Client: How does a small helical binder grip a surface that mixes exposed hydrophobic side chains and loop backbone with charges of both signs? That is the problem posed by this Mut7-C RNAse domain-containing protein from Candidatus Rokubacteria bacterium.

Target: MRRRAAVPKPPTPRLAPLSERIGVLLRRAQPFAYCDACLADYFVAPLSAAQRAARLVGATDGFSRKLRRCRTCHELTDVTWRVRPVSSFLSWGSRGA

Starting minibinder: QKEKRILREYRRMKRIAKEFDLSPDVKEDLLENRLASLIETGGKRLSDARLRRNVRNFGQGQRDYEEVALARAQ

Backbone model:
């Protein structure tokens, strides 16, 4: 009889992808913009992972990513933030929510 | 030398994380992220105050996401 060798753990719910968690943060922090380093620090993530996730968020409708001062560290660098969605504005008259 | 520094800093975060009541899944993800970050920076040292803030933020960020996910499920 061997100990629990190769016993698979039941699938545990993983934390949501970093890009989704960044999106929630930026919606709550609207209109402030944060750089990848500050996002990495906040979510305890490697800078490369935070950069990839923030670029995905910045490419999403309702977010923007530009060279601006970070709200936290004040460095002039690529930052990401939540903006008023243009598509939401254009479709507002046909569907409220 | 870098490896020893990385292990030392990883163990510091692990000790600090015990001060917080994180679920095993959250703690595992926190420590995996911390290790990846340490490897990327070559073991860059952070203060105890910064590490405690990082642990608190990590836990809060997960709770914030779960709150939004629950609200959307209604």
């Amino acid at each position: 009889m061997r100990r629990r060798a190769a016993v698979p753990k039941p699938p545990t719910p993983r934390l949501a992808p970093l890009s989704e968690r960044i999106g929630v943060l930026l919606r709550r922090a609207q209109p402030f913009a944060y750089c990848d380093a500050c996002l990495a620090d906040y979510f305890v993530a490697p800078l490369s992972a935070a950069q990839r996730a923030a670029r995905l968020v910045g490419a999403t409708d309702g977010f923007s990513r530009k060279l601006r001062r970070c709200r936290t560290c004040h460095e002039l660098t690529d930052v990401t933030w939540r903006v008023r969605p243009v598509s939401s504005f254009l479709s507002w008259g046909s569907r409220g929510a | 030398q870098k490896e020893k520094r990385i292990l030392r800093e990883y163990r510091r975060m692990k000790r600090i994380a015990k001060e917080f009541d994180l679920s095993p899944d959250v703690k595992e993800d926190l420590l995996e992220n911390r290790l990846a970050s340490l490897i990327e920076t070559g073991g860059k040292r952070l203060s105890d105050a910064r590490l405690r803030r990082n642990v608190r933020n990590f836990g809060q960020g997960q709770r914030d996401y779960e709150e939004v996910a629950l609200a959307r499920a209604q």

Consultant: It has to cover the greasy parts while giving polar groups partners in place of water. Every structure and outcome here is a prediction, with no affinity measurement behind it. The binder meets the target through helices 2 and 3.

Client: What does the first round, A36Q/R50E, do?

Consultant: It is expected to hurt badly, and no reliable pose emerges. Binder Ala36 rests against target Pro46, where glutamine may be cramped. Binder Arg50 pairs with target Asp41, which glutamate would repel. Either could be responsible.

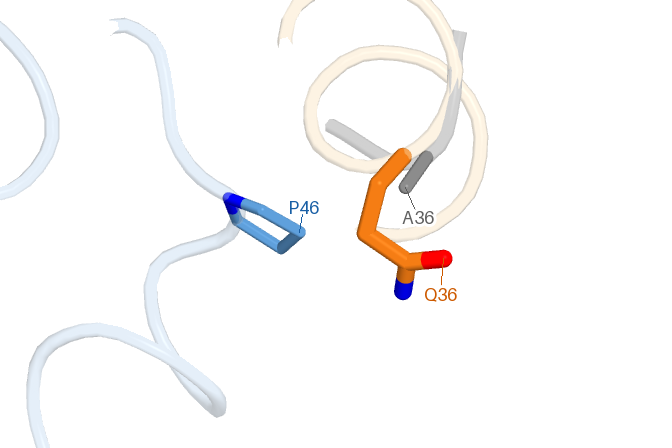
A36Q overlaid on the earlier pose near Pro46, with the old side chain gray, the new one orange and target residues blue. The close-ups each come from a single predicted structure, whose polar contacts are dashed; the discussion ignores those that don't recur across predictions.

Client: And D25W/R34W/N57I?

Consultant: The calculation strongly disfavors it and cannot place the binder confidently. Binder Asp25 grazes target Thr12, while binder Arg34 and Asn57 lie against target Val44 and Tyr42. Three polar side chains turn hydrophobic together, so their effects cannot be separated.

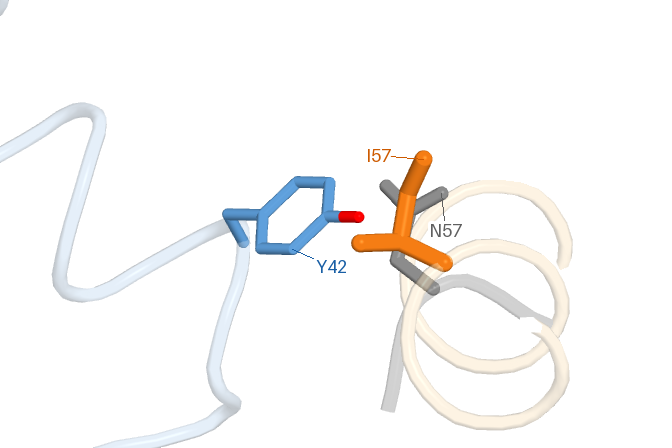
N57I superposed on the earlier pose, beside target Tyr42.

Client: How about D25E/D29A/R34F?

Consultant: The modelled interaction gets stronger, making this the current lead. Binder Glu25 brushes target Arg14 instead of Thr12. Ala29 and Phe34 keep their predecessors' contacts with target Leu15 and Val44, though binder Asn33 stops nestling against Val44. Removing charge beside hydrophobic residues plausibly makes them easier to bury, but no substitution is isolated.

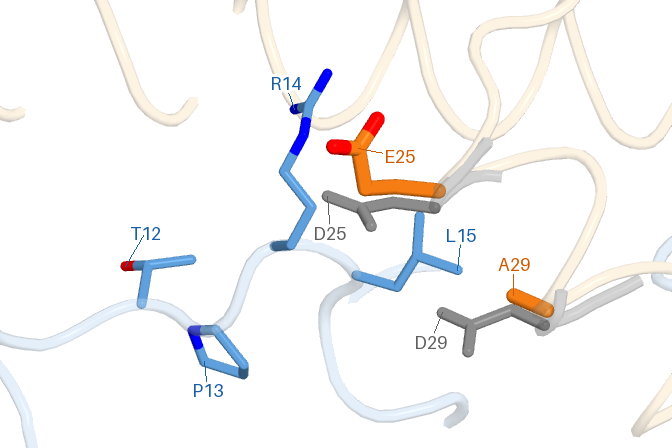
D25E and D29A with target Thr12, Pro13, Arg14 and Leu15.

Client: What comes of A29S/E40Q/F58I?

Consultant: It is far inferior by the score, with no dependable pose. Serine puts a hydroxyl beside target Leu15, and isoleucine removes the ring contacting target Phe43 and Val44. Binder Glu40 lies along target Pro46 and Leu47, hydrogen-bonding to the Leu47 and Ser48 backbone and the Ser48 side chain. Neutral glutamine may hold that arrangement less well.

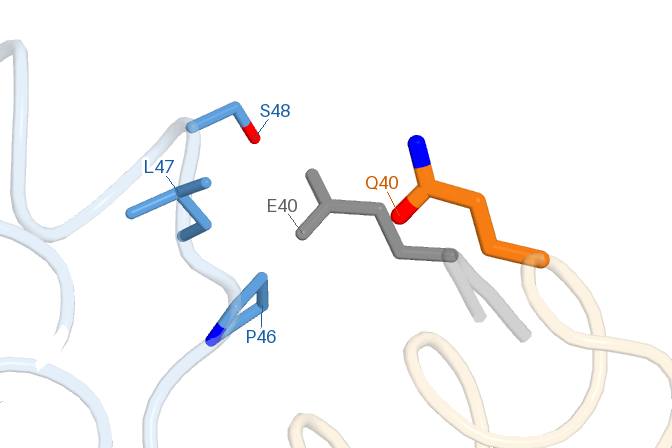
E40Q laid onto the earlier pose, with target Pro46, Leu47 and Ser48.

Client: And F58W alone?

Consultant: That is expected to hurt greatly, leaving the binding geometry uncertain. Binder Phe58 fits against target Phe43 and Val44. Tryptophan is also aromatic, so I infer that its larger shape or polar ring nitrogen fits poorly.

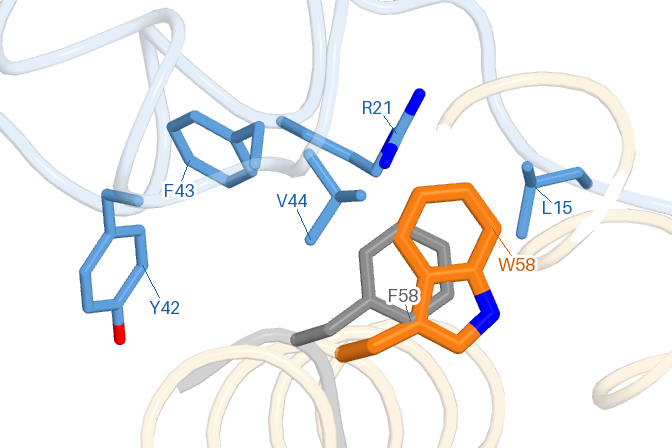
F58W among target Leu15, Arg21, Tyr42, Phe43 and Val44.

Client: Next is E25N/V26T/E40G.

Consultant: The modelled interaction gets much weaker, and no pose is trustworthy. Binder Glu25 and Val26 only skim target Arg14 and Leu15. Glycine deletes Glu40's hydrogen-bonding side chain and tends to loosen helices, making it the likeliest cause, though unproven.

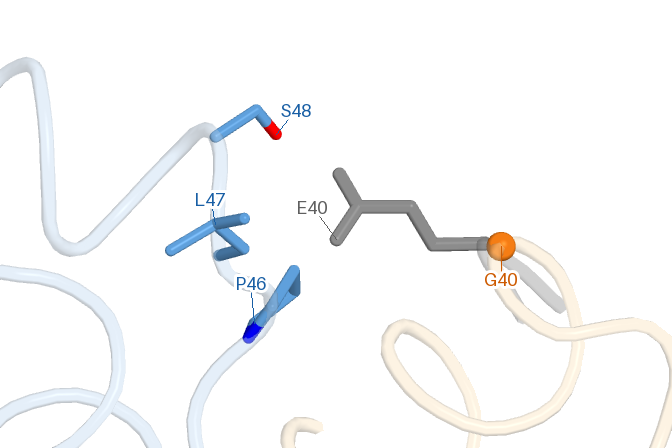
E40G overlaid on the earlier pose, near target Pro46, Leu47 and Ser48.

Client: What about R72E?

Consultant: The calculation favors it, and it joins the current lead. Binder Arg72, in helix 3, sits close to target Arg27, positive against positive. Glutamate forms a salt bridge there instead, so the gain probably reflects repulsion giving way to attraction.

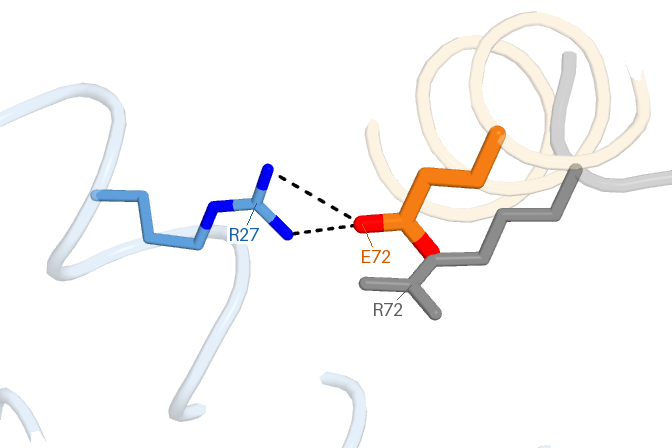
R72E by target Arg27, with the old binder laid onto the new pose.

Client: How does E32W fare?

Consultant: By the score it is greatly inferior, without a convincing pose. Binder Glu32, in helix 2, has no lasting target contact, so the contacts do not explain this.

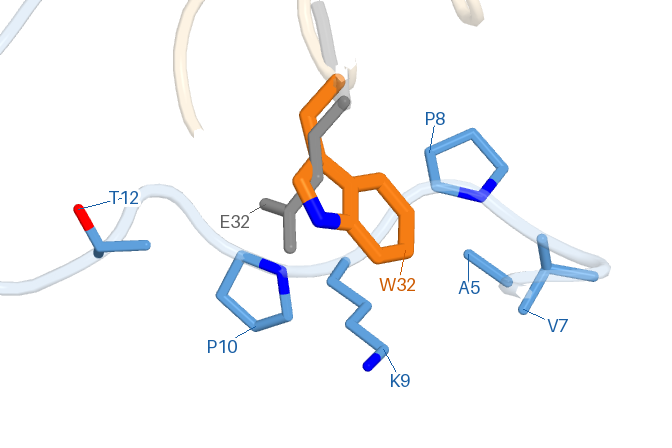
E32W superposed on the earlier pose, with target Ala5, Val7, Pro8, Lys9, Pro10 and Thr12.

Client: And D64P?

Consultant: It is heavily disfavored by the calculation, which finds no secure placement. Binder Asp64 lies against target Arg28 and forms a salt bridge with it. Proline removes the charge and, lacking a backbone NH, probably distorts helix 3.

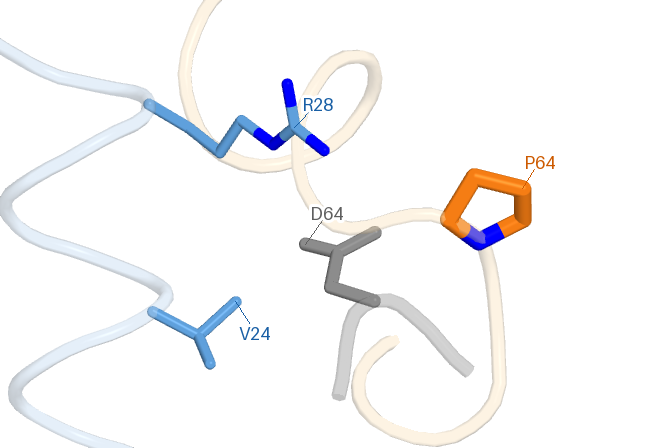
D64P beside target Val24 and Arg28.

Client: What happens with F34M/R50K/N57H?

Consultant: The modelled interaction weakens sharply, and the pose becomes unreliable. These binder positions contact target Val44, Asp41 and Tyr42, respectively. Methionine stays hydrophobic, lysine positive and histidine polar, which suggests that shape matters at one or more of them.

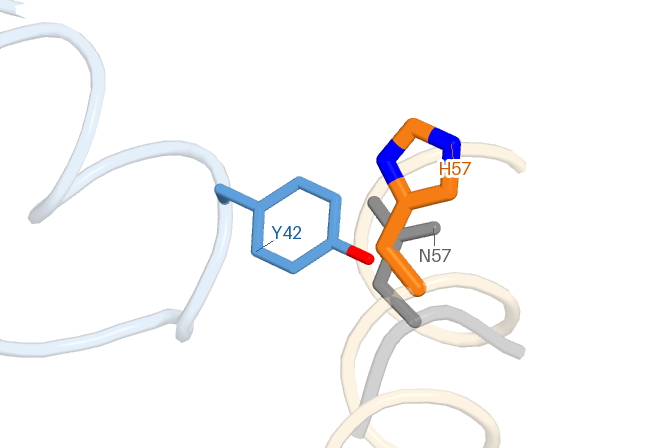
N57H next to target Tyr42.

Client: And R8K?

Consultant: The score is essentially unchanged, so the current lead keeps Arg8. Neither side chain at this helix 1 position steadily touches the target, and the charge is preserved.

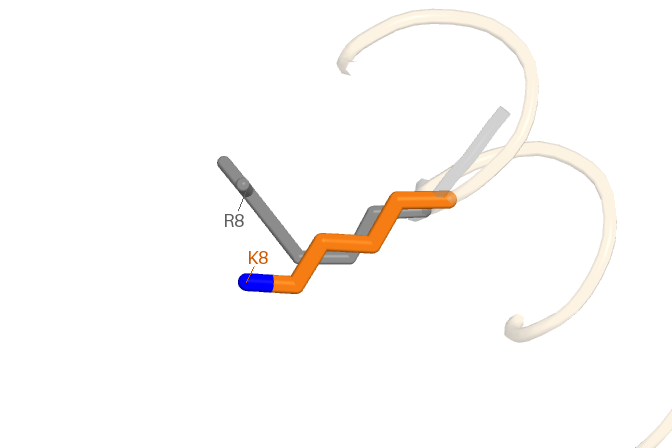
R8K, with no target residue near enough to draw.

Client: What does N57F do?

Consultant: Expect it to hurt considerably; no credible pose is found. Binder Asn57 lies against target Tyr42. A ring might seem a natural partner for tyrosine, but this spot may suit a compact polar group better.

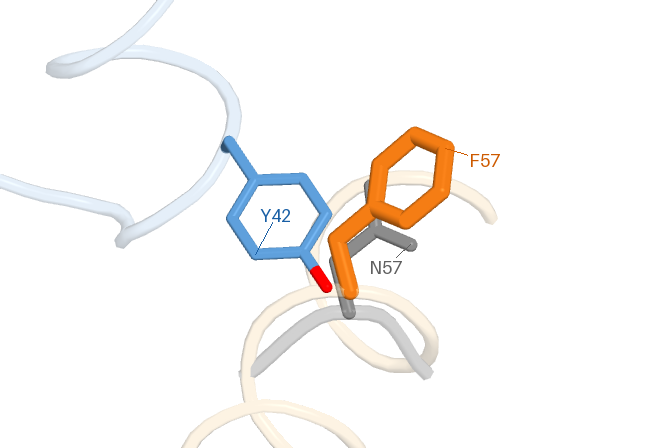
N57F laid onto the earlier pose, beside target Tyr42.

Client: And the combination E32T/N57F/E67Q?

Consultant: It too is far inferior by the score, its placement unresolved. Binder Glu32 has no steady partner, while glutamine removes the charge behind Glu67's salt bridge with target Arg28. N57F alone already gives a large loss, so little can be learned about the other two.

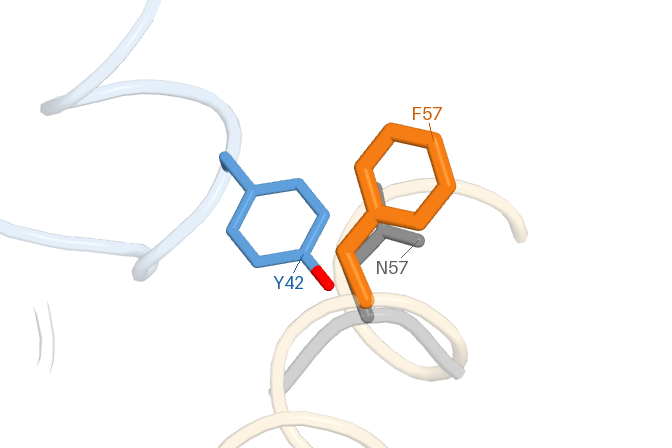
N57F from the combination, overlaid on the earlier pose near target Tyr42.

Client: How about A36E/F58L/E67K?

Consultant: The calculation disfavors it by a wide margin and settles on no firm pose. Glutamate brings bulk and charge toward target Pro46, leucine replaces the ring touching target Leu15, Phe43 and Val44, and lysine would confront target Arg28 with like charge. Any could contribute.

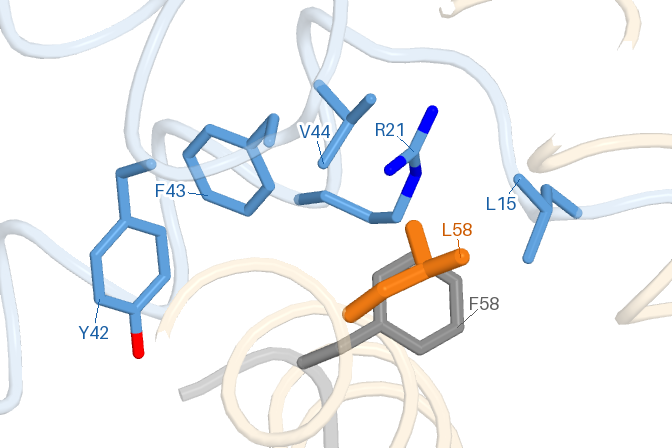
F58L among target Leu15, Arg21, Tyr42, Phe43 and Val44.

Client: And N57M?

Consultant: The modelled interaction becomes far weaker. Where binder Asn57 touches target Tyr42, methionine also reaches target Cys38, Asp41 and Thr72, but the binder sits differently. Those extra contacts belong to another pose and may come at the expense of the original fit.

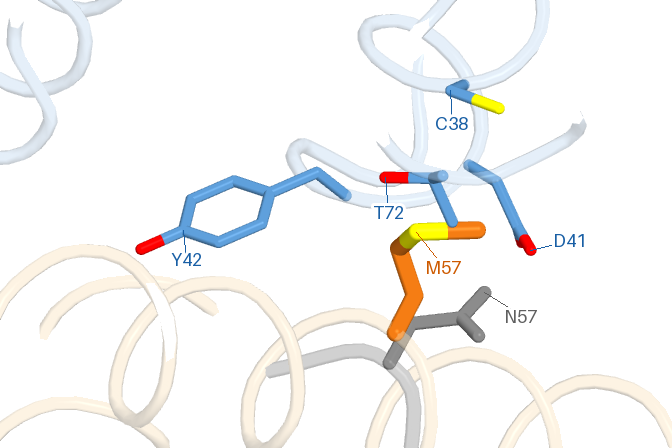
N57M with target Cys38, Asp41, Tyr42 and Thr72, the old binder laid onto the new pose.

Client: What of L46R/V68A?

Consultant: It is superior by the score and becomes the current lead. Binder Leu46, in a loop, has no steady target contact, whereas arginine forms a salt bridge with target Asp41. Binder Asn54 gains a hydrogen bond to Asp41's backbone. Ala68 keeps valine's contact with target Val24, although binder Glu72 loses its bridge to target Arg27. Better engagement of Asp41 may explain the gain, but neither substitution is tried alone.

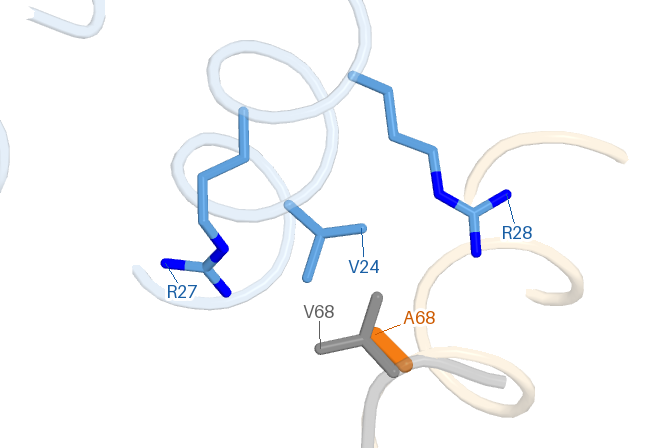
V68A with target Val24, Arg27 and Arg28.

Client: Which design is best overall?

Consultant: That last one, carrying D25E/D29A/R34F/L46R/V68A/R72E. It is far superior to the start by the score, and its interface is predicted with confidence.

Final binder: QKEKRILREYRRMKRIAKEFDLSPEVKEALLENFLASLIETGGKRRSDARLRRNVRNFGQGQRDYEEAALAEAQ

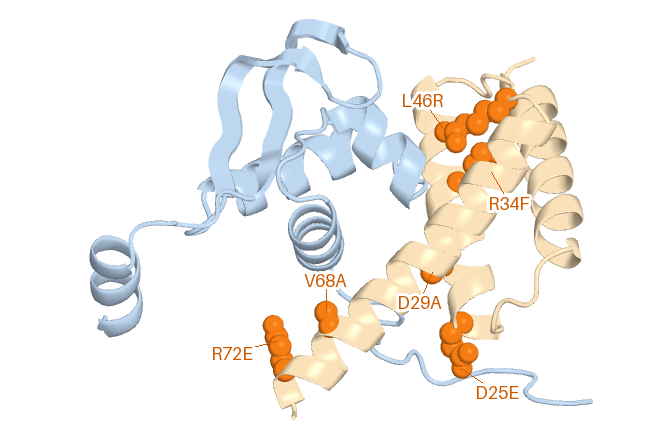
The final complex, target pale blue and binder pale orange, with side chains that differ from the start as orange spheres.

Client: So what does this target want from a binder?

Consultant: The predictions favor hydrophobic cover for target Leu15, Phe43 and Val44, supplied by binder Ala29, Leu30, Phe34 and Phe58. Small binder alanines at 36 and 68 meet target Pro46 and Val24, while binder Tyr65 also touches Val24 and hydrogen-bonds to target Glu20.

Around that, they favor matched polar groups: binder Glu40 for target Leu47 and Ser48, binder Arg46, Arg50 and Asn54 for target Asp41, and binder Asp64 and Glu67 for target Arg28. Glutamate beats arginine at binder position 72, perhaps just by removing repulsion, since its bridge does not persist.

On the binder, the clearest things to avoid are tryptophan at 32 or 58, proline at 64, and phenylalanine or methionine in place of Asn57. Each is strongly disfavored on its own, whereas warnings about positions 36, 40, 50 and 67 rest only on combined substitutions.